Antibody mutations against endoribonuclease YbeY

The target is endoribonuclease YbeY from Eubacteriales: MTLFIENELEEAVPEEVRAWMEASVQAVCDYVECPYDYEVGITVTDNAGIRELNLEHRGKDTPTDVLSFPMTAYPEPGDFALLEEDTEAFNPDTGELVLGDMVLSLEKAKEQAEDYGHSLEREVSFLVVHSMLHLFGYDHEEPRQEERMLQAQKEVLARMGVGR

The starting antibody Fv, numbered sequentially along each chain (H: marks heavy-chain residues, L: light-chain residues, and unprefixed residues are the target's): VH: EVQLVESGGGLVQPGRSLRLSCTTSGFTFGQSIMSWFRQAPGKGLEWVGFILLEVIGETAEYAAFVKGRFTISRDDSRSIAYLQMTSLKPEDTAVYYCSRQGYLDREKHYWGQGTLVTVSS VL: DILMTQTPLSLSVTPGQPASISCKSSQSRLKKNGYNKYYWYLQKPGQSPQLLIYENTNPASGVPERFSGSGSGTDFTLKIRRVEAEDVGVYYCMQHRGAVYTFGQGTKVEIK

The two are predicted to dock like this:
């Protein structure tokens, strides 16, 4: 597993936050039973930075908490069968499956943890798990897809032991 | 189509209990923050409390003037939120609304039509 | 406790003219990062409330572009660029910080 963390904040990303992100990435990959070594990027930014990206990519001039940019389209969530034939899905230098990238506003995560009275660990873990499931082809545009994604989020977070 | 339907309101004597239900459809209940608000006749809006998603910890929070008397709960399998009210007072007389906000789709707020609770001798 | 003061309490507007409603919080202190969040609701006659603006400036789903929210700190404003007949009702601002939710007293908007 190769996790790239790019920091756009003036302050360093705290080591505990880095650890929560890594644990969440690993937990989702274990849950979907990814058969490949993989790489994924996380850009840590603030509300202003993610607002700019949200406008550019979704046409919404609002801050958000996380944006997901999958590199691979899956026929079904977590279905790796066709990837054996898709050499462009893999990094030619490392052989790792390129999952894609996410952008997380640590500022928004802190706000939401305070608003709802739970730990920053829980909030960061939930957002990274949510985004990672998107990178593996989960979606919430239709009710069945939304329920499947909700169940996956619940199962991953339970396995991590990140409860109240 | 999105629906939130409050039920269980009515006339009740002071000191008694009443349970309100909010039956929902048309959105993913499990990704929803469920809230209760109230409006006394001819008065403004007041927040009563909310309950978080099960996946985030399912914590409930309450306005100070109802804390210890009201309890919010949820049944995700039936897509129902509840407001259990005890030790009711005349000043609890109001139309009670349930409301849904998505945890990740915050632009989507839905309100029910309300149910009247009258606390009177 | 936080007090939310709306001005004006009543507004009579000619159709097509702008309207502006101010909301001020008694809480003058902002914590790190300014996590106070403001909301605007409209309650049309005989209806339940509906959200117009969430988290300071963001329009709720389906809200017409003529509605906008602005402000910072303890002073927030809802603007209606061109008031229409369907915009009549009582407008409420609401602030929440953590689990504390406080509504203003309301502003009744009528067509003149």
């Amino acid at each position: 597993m190769t996790l790239f963390i790019e920091n756009e904040l003036e302050e360093a990303v705290p080591e505990e936050v880095r650890a929560w992100m890594e644990a969440s990435v690993q937990a989702v990959c274990d849950y979907v039973e990814c058969p490949y070594d993989y790489e994924v990027g996380i850009t840590v930014t603030d509300n202003a930075g993610i607002r700019e990206l949200n406008l550019e990519h979704r046409g919404k001039d609002t801050p958000t908490d996380v944006l997901s940019f999958p590199m691979t389209a899956y026929p079904e969530p977590g279905d790796f069968a066709l990837l054996e034939e898709d050499t462009e899905a893999f990094n030619p230098d490392t052989g790792e499956l390129v999952l894609g990238d996410m952008v997380l506003s640590l500022e928004k995560a802190k706000e939401q943890a305070e608003d709802y009275g739970h730990s920053l660990e829980r909030e960061v873990s939930f957002l990274v798990v949510h985004s990672m499931l998107h990178l593996f082809g989960y979606d919430h545009e239709e009710p069945r897809q939304e329920e499947r994604m909700l169940q996956a989020q619940k199962e991953v977070l339970a396995r991590m032991g990140v409860g109240r | 189509e999105v629906q939130l339907v409050e039920s269980g309101g009515g006339l009740v004597q002071p000191g008694r209990s009443l349970r309100l239900s909010c039956t929902t459809s048309g959105f993913t209940f499990g990704q929803s923050i469920m809230s209760w608000f109230r409006q006394a006749p001819g008065k403004g809006l007041e927040w009563v409390g909310f309950i978080l998603l099960e996946v985030i910890g399912e914590t409930a929070e309450y306005a100070a003037f109802v804390k210890g008397r009201f309890t919010i709960s949820r049944d995700d399998s039936r897509s129902i939120a509840y407001l259990q009210m005890t030790s009711l007072k005349p000043e609890d007389t109001a139309v009670y609304y349930c409301s849904r906000q998505g945890y990740l789709d915050r632009e989507k707020h839905y309100w029910g039509q309300g149910t009247l609770v009258t606390v009177s001798s | 406790d936080i007090l939310m003061t709306q001005t004006p309490l009543s507004l009579s507007v000619t159709p097509g003219q702008p309207a502006s409603i101010s909301c001020k919080s008694s809480q003058s202190r902002l914590k790190k990062n300014g996590y106070n969040k403001y909301y605007w609701y409209l309650q049309k006659p005989g209806q339940s409330p509906q959200l117009l603006i969430y988290e300071n400036t963001n329009p709720a789903s389906g809200v017409p572009e003529r509605f906008s929210g602005s402000g910072s700190g303890t002073d927030f404003t809802l603007k209606i660029r061109r008031v229409e007949a369907e915009d009549v009702g009582v407008y409420y601002c609401m602030q929440h910080r953590g689990a504390v939710y406080t509504f203003g007293q309301g502003t009744k908007v009528e067509i003149k």

All structures and binding effects described here are predicted by computation, and none has been measured.

1. With the starting design as the reference, what does H:I56E do? H:Ile56, in CDR-H2, rests against His118 and Phe126, and its backbone hydrogen-bonds to Arg122.

Result: The modelled interaction gets much weaker, and the reference stays. The candidate has no reliable pose, so its contacts cannot be read. A likely reason is that a carboxylate is costly to bury against the ring of Phe126, even with an arginine nearby.

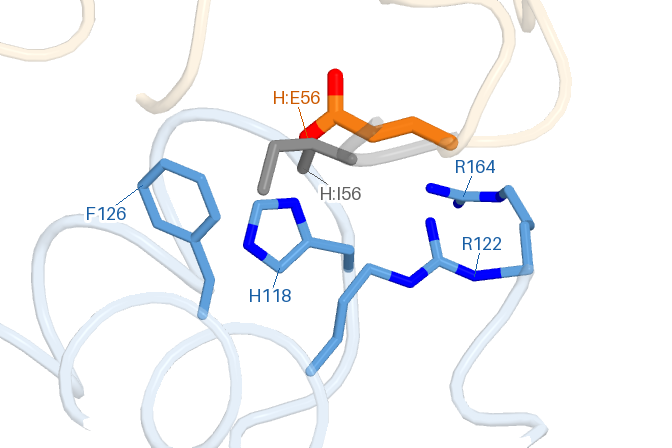
H:I56E laid onto the earlier design's pose near His118, Arg122 and Phe126, with the old side chain gray, the new one orange and target residues blue. Dashes in these pictures mark polar contacts in a single prediction; the text counts only contacts that most of the models share.

2. How does the reference respond to H:T28D, H:F50L and H:Y103D together? H:Thr28 in CDR-H1 touches and hydrogen-bonds to Glu146, and H:Phe50 in CDR-H2 leans on Tyr116. H:Tyr103 in CDR-H3 lies against Tyr116, Glu123 and Phe126 and hydrogen-bonds to His118 and Glu123.

Result: The combination is computed to be highly unfavorable and is dropped. No dependable pose emerges. Each new aspartate would face a target glutamate, and leucine offers Tyr116 less surface than phenylalanine does, but this candidate cannot apportion the blame.

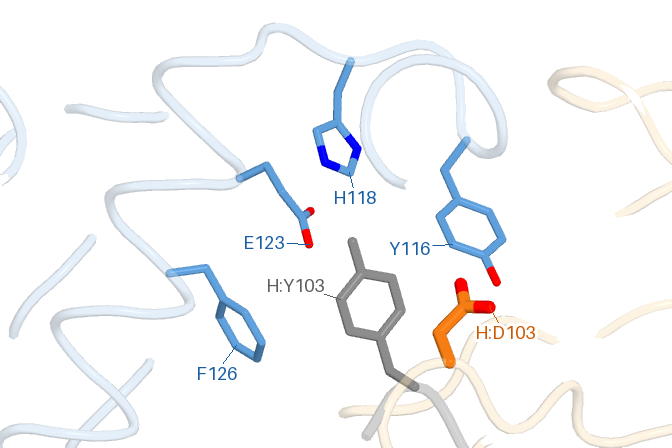
H:Y103D laid onto the earlier design's pose, with Tyr116, His118, Glu123 and Phe126.

3. What follows from L:N58T? In CDR-L2, L:Asn58 sits against Thr62, a loop residue of the target.

Result: The modelled interaction is essentially unchanged, so asparagine stays. Threonine keeps the contact and adds a hydrogen bond to Thr62. Such a bond may be worth little if it only replaces one to water, and either small polar residue seems to serve.

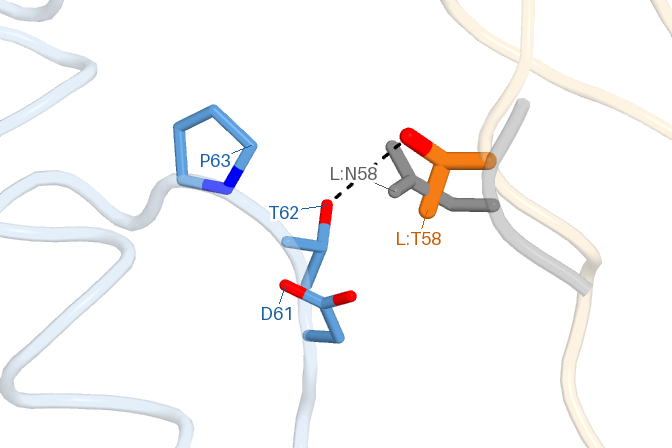
L:N58T beside Asp61, Thr62 and Pro63.

4. What about giving a glycine a charged side chain, with H:G57E? H:Gly57 in CDR-H2 only grazes Arg122 and Arg164.

Result: The mutation is computed to be about neutral and is not kept. The glutamate brushes His118 and Arg122 without forming a salt bridge. Being near a positive residue apparently earns little unless the charges actually pair.

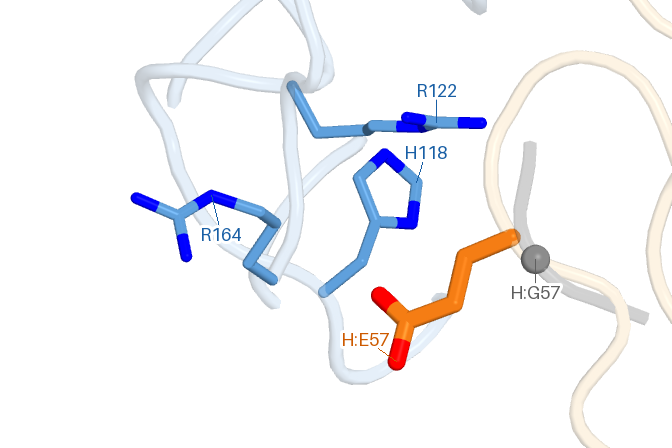
H:G57E with His118, Arg122 and Arg164.

5. Does it matter where a side chain branches? H:I56L swaps in an isomer of the isoleucine that contacts His118 and Phe126 and bonds to Arg122 through its backbone.

Result: The modelled interaction gets stronger, and this candidate becomes the reference. Leucine keeps His118 and Phe126 and also nestles against Arg122. Branching one carbon farther from the backbone probably fits this spot better, while preserving the nonpolar character that glutamate lacked.

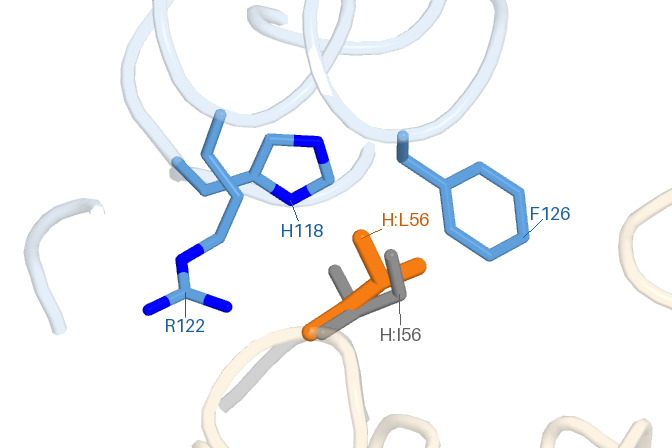
H:I56L among His118, Arg122 and Phe126.

6. What happens when H:I33Y puts a ring in CDR-H1? H:Ile33 lies against Tyr116, on a target helix.

Result: The mutation is computed to be unfavorable, and isoleucine stays. The tyrosine touches and hydrogen-bonds to Tyr116, and H:Gln31 gains contact with Glu146. However, H:Arg106 loses its hydrogen bond to Tyr116, and L:Lys37 no longer nestles against Glu111. The larger ring may disturb its neighbors by more than its own bond repays.

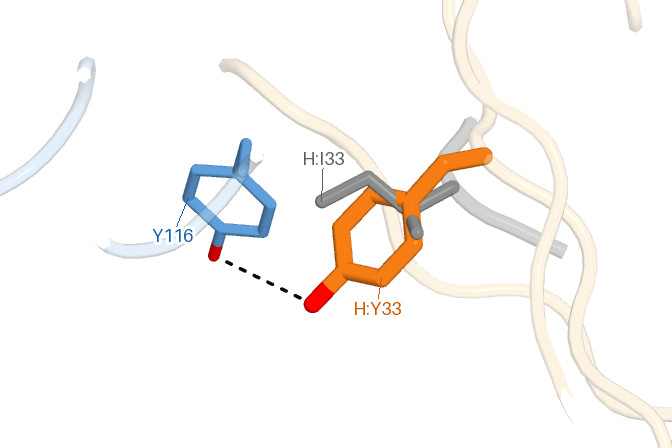
H:I33Y next to Tyr116.

7. How do H:L56Y, H:L104Y and L:T57I fare as a set? H:Leu56 contacts His118, Arg122 and Phe126, H:Leu104 in CDR-H3 rests on Phe126 and His130, and L:Thr57 in CDR-L2 scarcely reaches Arg51.

Result: The modelled interaction gets far weaker, and none of the mutations is kept. Yet new hydrogen bonds join H:Tyr56 to Glu123, H:Tyr104 to His130 and L:Asn58 to Thr62, and L:Ile57 settles against Arg51. Meanwhile, packing is lost between H:Phe50 and Tyr116, H:Tyr103 and Glu123, and H:Arg106 and Gln112. Two bulkier rings around Phe126 may unseat the surrounding contacts, though no single mutation can be held responsible.

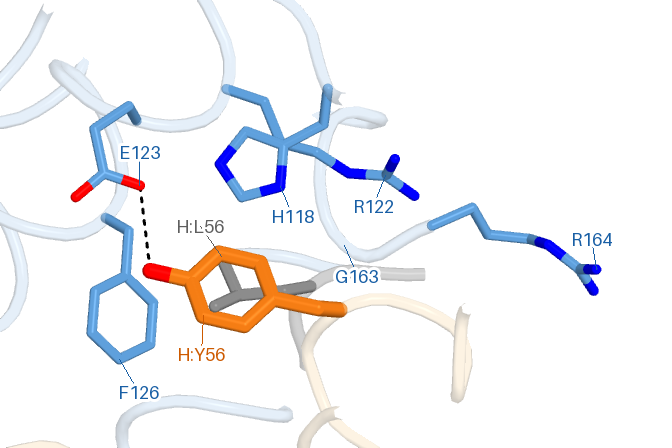
H:L56Y with His118, Arg122, Glu123 and Phe126.

8. What does H:Y103D do on its own? It replaces the tyrosine that lies among Tyr116, Glu123 and Phe126 and hydrogen-bonds to His118 and Glu123.

Result: By itself it is computed to be highly unfavorable, and the reference stands. The model finds no trustworthy pose. Aspartate presumably leaves the ring's space empty and brings a negative charge toward Glu123. This could suffice to explain candidate 2, although it does not clear the other mutations there.

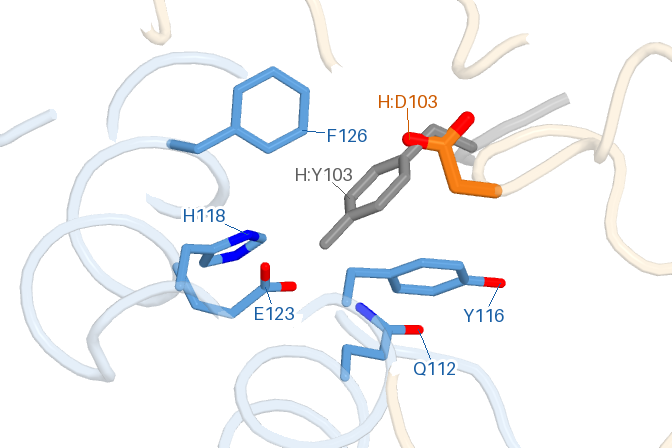
H:Y103D laid onto the earlier design's pose, with Gln112, Tyr116, His118, Glu123 and Phe126.

9. What comes of the aromatic substitutions H:L52F, H:Y103F and L:E55Y? H:Leu52 in CDR-H2 contacts Tyr116, and H:Tyr103 has its ring contacts and its bonds to His118 and Glu123. L:Glu55 in CDR-L2 forms a salt bridge with Lys108, while lying near the like charges of Glu111 and Asp115.

Result: A much weaker modelled interaction rules this set out, and its pose is too uncertain to interpret. Phenylalanine at H:103 lacks the hydrogen-bonding hydroxyl, tyrosine at L:55 cannot form the salt bridge, and a ring at H:52 might crowd Tyr116. Any of these could contribute.

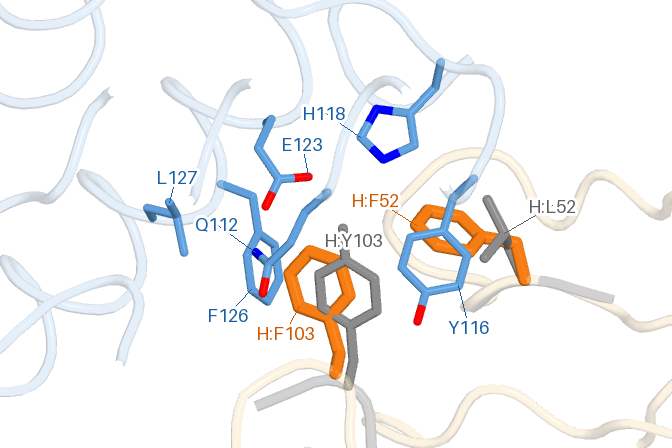
H:Y103F and H:L52F with Tyr116, His118, Glu123, Phe126 and Leu127.

10. Where does H:Y103Q lead? Glutamine is uncharged and can hydrogen-bond, and the tyrosine it replaces both bonds to His118 and Glu123 and lies against Tyr116 and Phe126.

Result: The change is computed to be strongly unfavorable, again without a credible pose, so tyrosine remains. Charge repulsion therefore cannot be the whole story at this position. Every replacement tried lacks the ring, the hydroxyl or both, which suggests that the site wants a large flat side chain with a polar tip.

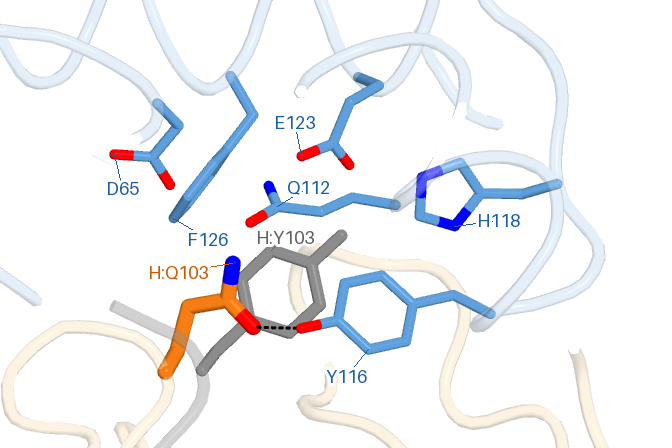
H:Y103Q with Gln112, Tyr116, His118, Glu123 and Phe126.

11. What is the effect of H:T59N? H:Thr59, in CDR-H2, makes only glancing contact with Tyr116.

Result: The modelled interaction holds about level, and the reference is unchanged. Asparagine hydrogen-bonds to the backbone of Gly117 and L:His96 gains contact with Tyr116, while L:Lys37 loses its packing against Glu111. These small gains and losses may cancel.

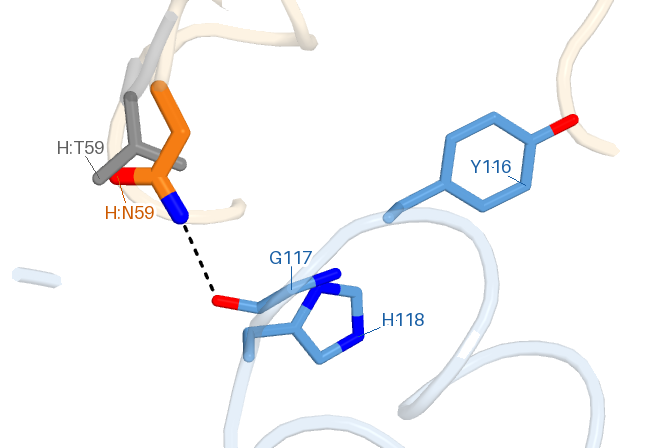
H:T59N near Tyr116, Gly117 and His118.

12. How does L:Y101R play out in CDR-L3? L:Tyr101 hardly reaches Tyr116.

Result: The mutation is computed to be favorable and passes into the reference. Arginine hydrogen-bonds to the backbone of Asp115, and H:Leu52 gains contact with His118. The long, flexible side chain probably reaches a partner that tyrosine could not. Its positive charge may also suit this acidic stretch of helix, though it forms no salt bridge.

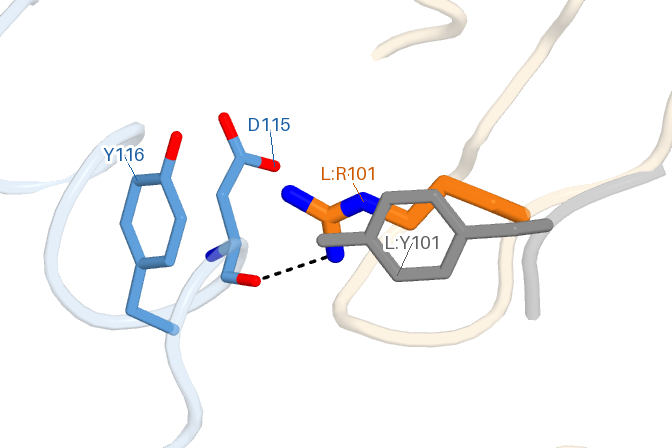
L:Y101R beside Asp115 and Tyr116.

13. And what of another positive charge in CDR-L3, from L:H96K? L:His96 rests against Asp115.

Result: There is no appreciable change in the modelled interaction, so histidine stays. Lysine hydrogen-bonds to Tyr116 rather than pairing with Asp115. H:Arg106 gains a salt bridge with Asp65, but it also approaches the like charge of Lys108, loses its hold on Gln112 and stops packing against Tyr116. The rearrangement looks like an even trade.

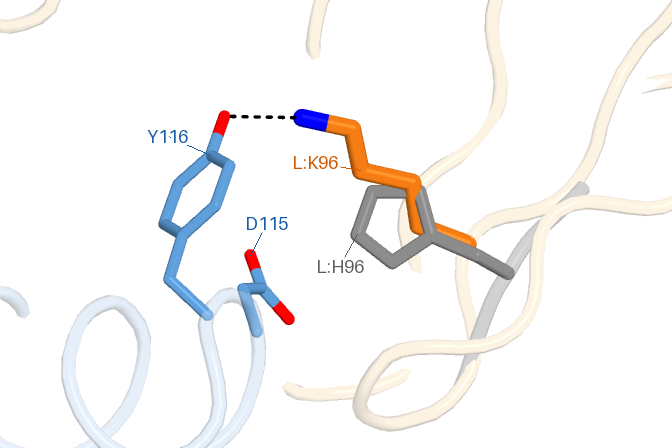
L:H96K with Asp115 and Tyr116.

14. What does a slightly larger side chain do in L:A99T? L:Ala99, also in CDR-L3, only skims Glu114 and Asp115.

Result: The modelled interaction grows stronger, making this candidate the reference. Threonine now lies against Tyr116. It seems to add useful surface where alanine fell short, and unlike the ring at H:33 it costs no contacts elsewhere.

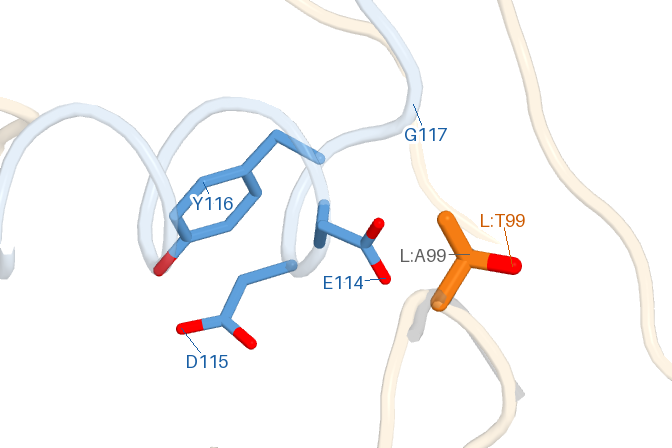
L:A99T near Glu114, Asp115, Tyr116 and Gly117.

15. What do H:T28V, H:Q31N and H:V55I do in combination? H:Thr28 touches and hydrogen-bonds to Glu146, H:Gln31 in CDR-H1 leans on Leu150, and H:Val55 in CDR-H2 contacts Phe126 and Lys154.

Result: Together they are computed to be favorable, and all three enter the reference. H:Val28 lies against Glu146 and Glu147, H:Asn31 takes over hydrogen bonding to Glu146, and H:Ile55 adds Leu150 to the contacts valine had. The backbone of L:Gly98 also bonds to Asp115, while H:Arg106 loses its packing against Gln112. Plausibly the roles are better shared along this target helix, with an amide serving the glutamate and a hydrocarbon covering the leucine, but no mutation can be credited alone.

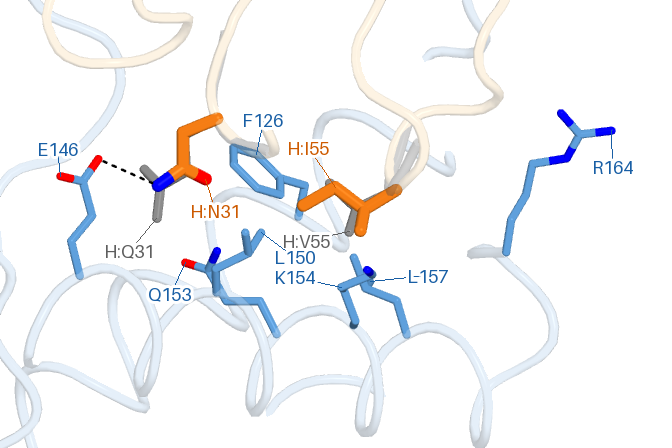
H:V55I and H:Q31N with Phe126, Glu146, Leu150, Gln153 and Lys154.

16. What does H:H109N bring? H:His109 belongs to CDR-H3 but has no lasting contact with the target.

Result: The computed effect is about neutral, and the mutation is left behind. Asparagine does not engage the target either, which probably explains the indifference. The backbone bond from L:Gly98 to Asp115 disappears at no evident cost.

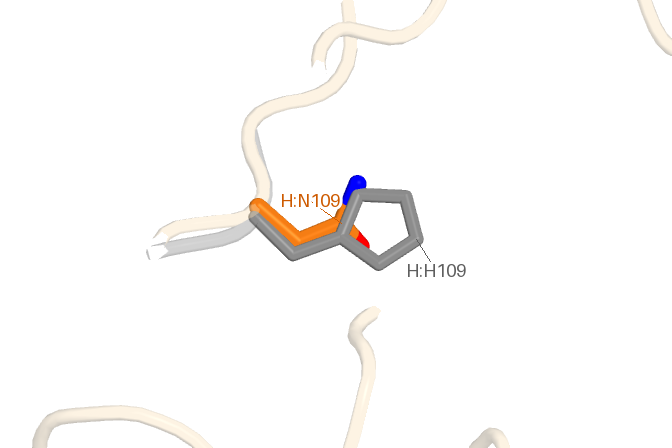
H:H109N, with no target residue close enough to be drawn.

17. How does H:N31H compare with the reference? H:Asn31 hydrogen-bonds to Glu146.

Result: The modelled interaction stays much the same, and asparagine is retained. Histidine keeps the bond to Glu146, adds one to Gln153 and lies against Glu146 and Leu150, while the L:Gly98 bond to Asp115 is lost. The contacts do not clearly explain why the extra reach brings no gain.

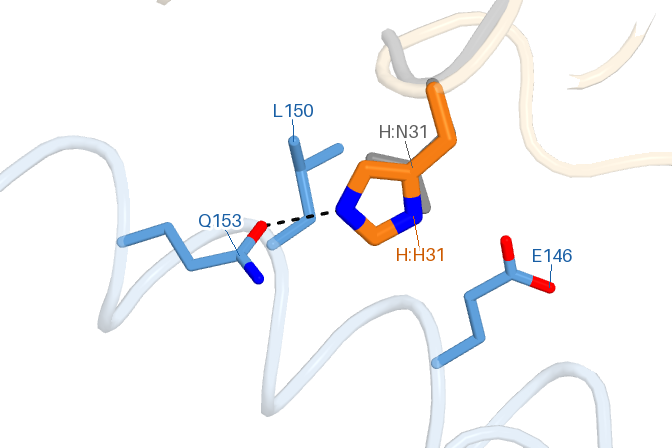
H:N31H with Glu146, Leu150 and Gln153.

The best design overall is candidate 15, which carries H:T28V, H:Q31N, H:V55I, H:I56L, L:A99T and L:Y101R. Its modelled interaction is much stronger than that of the starting design, and its interface is predicted with confidence.

Its sequence is: VH: EVQLVESGGGLVQPGRSLRLSCTTSGFVFGNSIMSWFRQAPGKGLEWVGFILLEILGETAEYAAFVKGRFTISRDDSRSIAYLQMTSLKPEDTAVYYCSRQGYLDREKHYWGQGTLVTVSS VL: DILMTQTPLSLSVTPGQPASISCKSSQSRLKKNGYNKYYWYLQKPGQSPQLLIYENTNPASGVPERFSGSGSGTDFTLKIRRVEAEDVGVYYCMQHRGTVRTFGQGTKVEIK

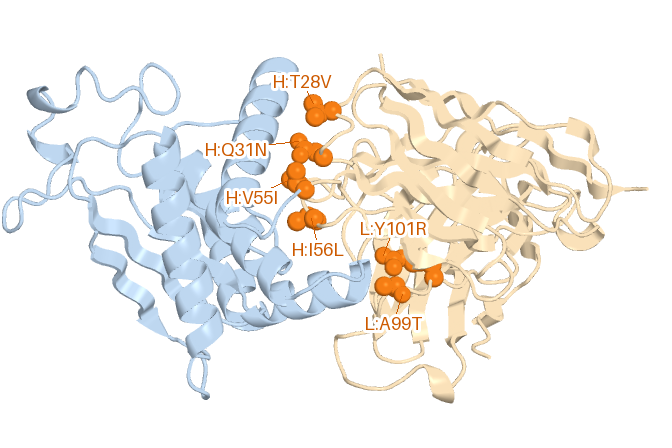
The whole final complex, with the target pale blue, the binder pale orange and the side chains that differ from the start as orange spheres.

What does this target want from a binder? Above all, the predictions favor tyrosine at H:103, with its ring against Tyr116 and Phe126 and hydrogen bonds to His118 and Glu123. Around it they favor medium-sized nonpolar side chains: leucine at H:56, isoleucine at H:55 and leucine at H:104 against Phe126, and isoleucine at H:33 against Tyr116. H:Phe50, H:Leu52 and a threonine at L:99 add to the cover on Tyr116.

Beyond that core, the favored design matches the target's polar groups. L:Arg101 reaches the Asp115 backbone, L:Lys37 pairs with Glu111 and Asp115, L:Glu55 with Lys108 and H:Glu54 with Lys154, while H:Arg106 bonds to Gln112 and Tyr116. Most of these pairings were never tested singly. At Glu146, a hydrogen-bonding asparagine or histidine at H:31 works alongside valine at H:28.

The predictions argue against replacing H:Tyr103, putting an acid at H:56 or putting a tyrosine at H:33, and they counsel caution with added rings around Phe126. They also give little reward for a new hydrogen bond as such, especially when neighboring contacts are lost to make it.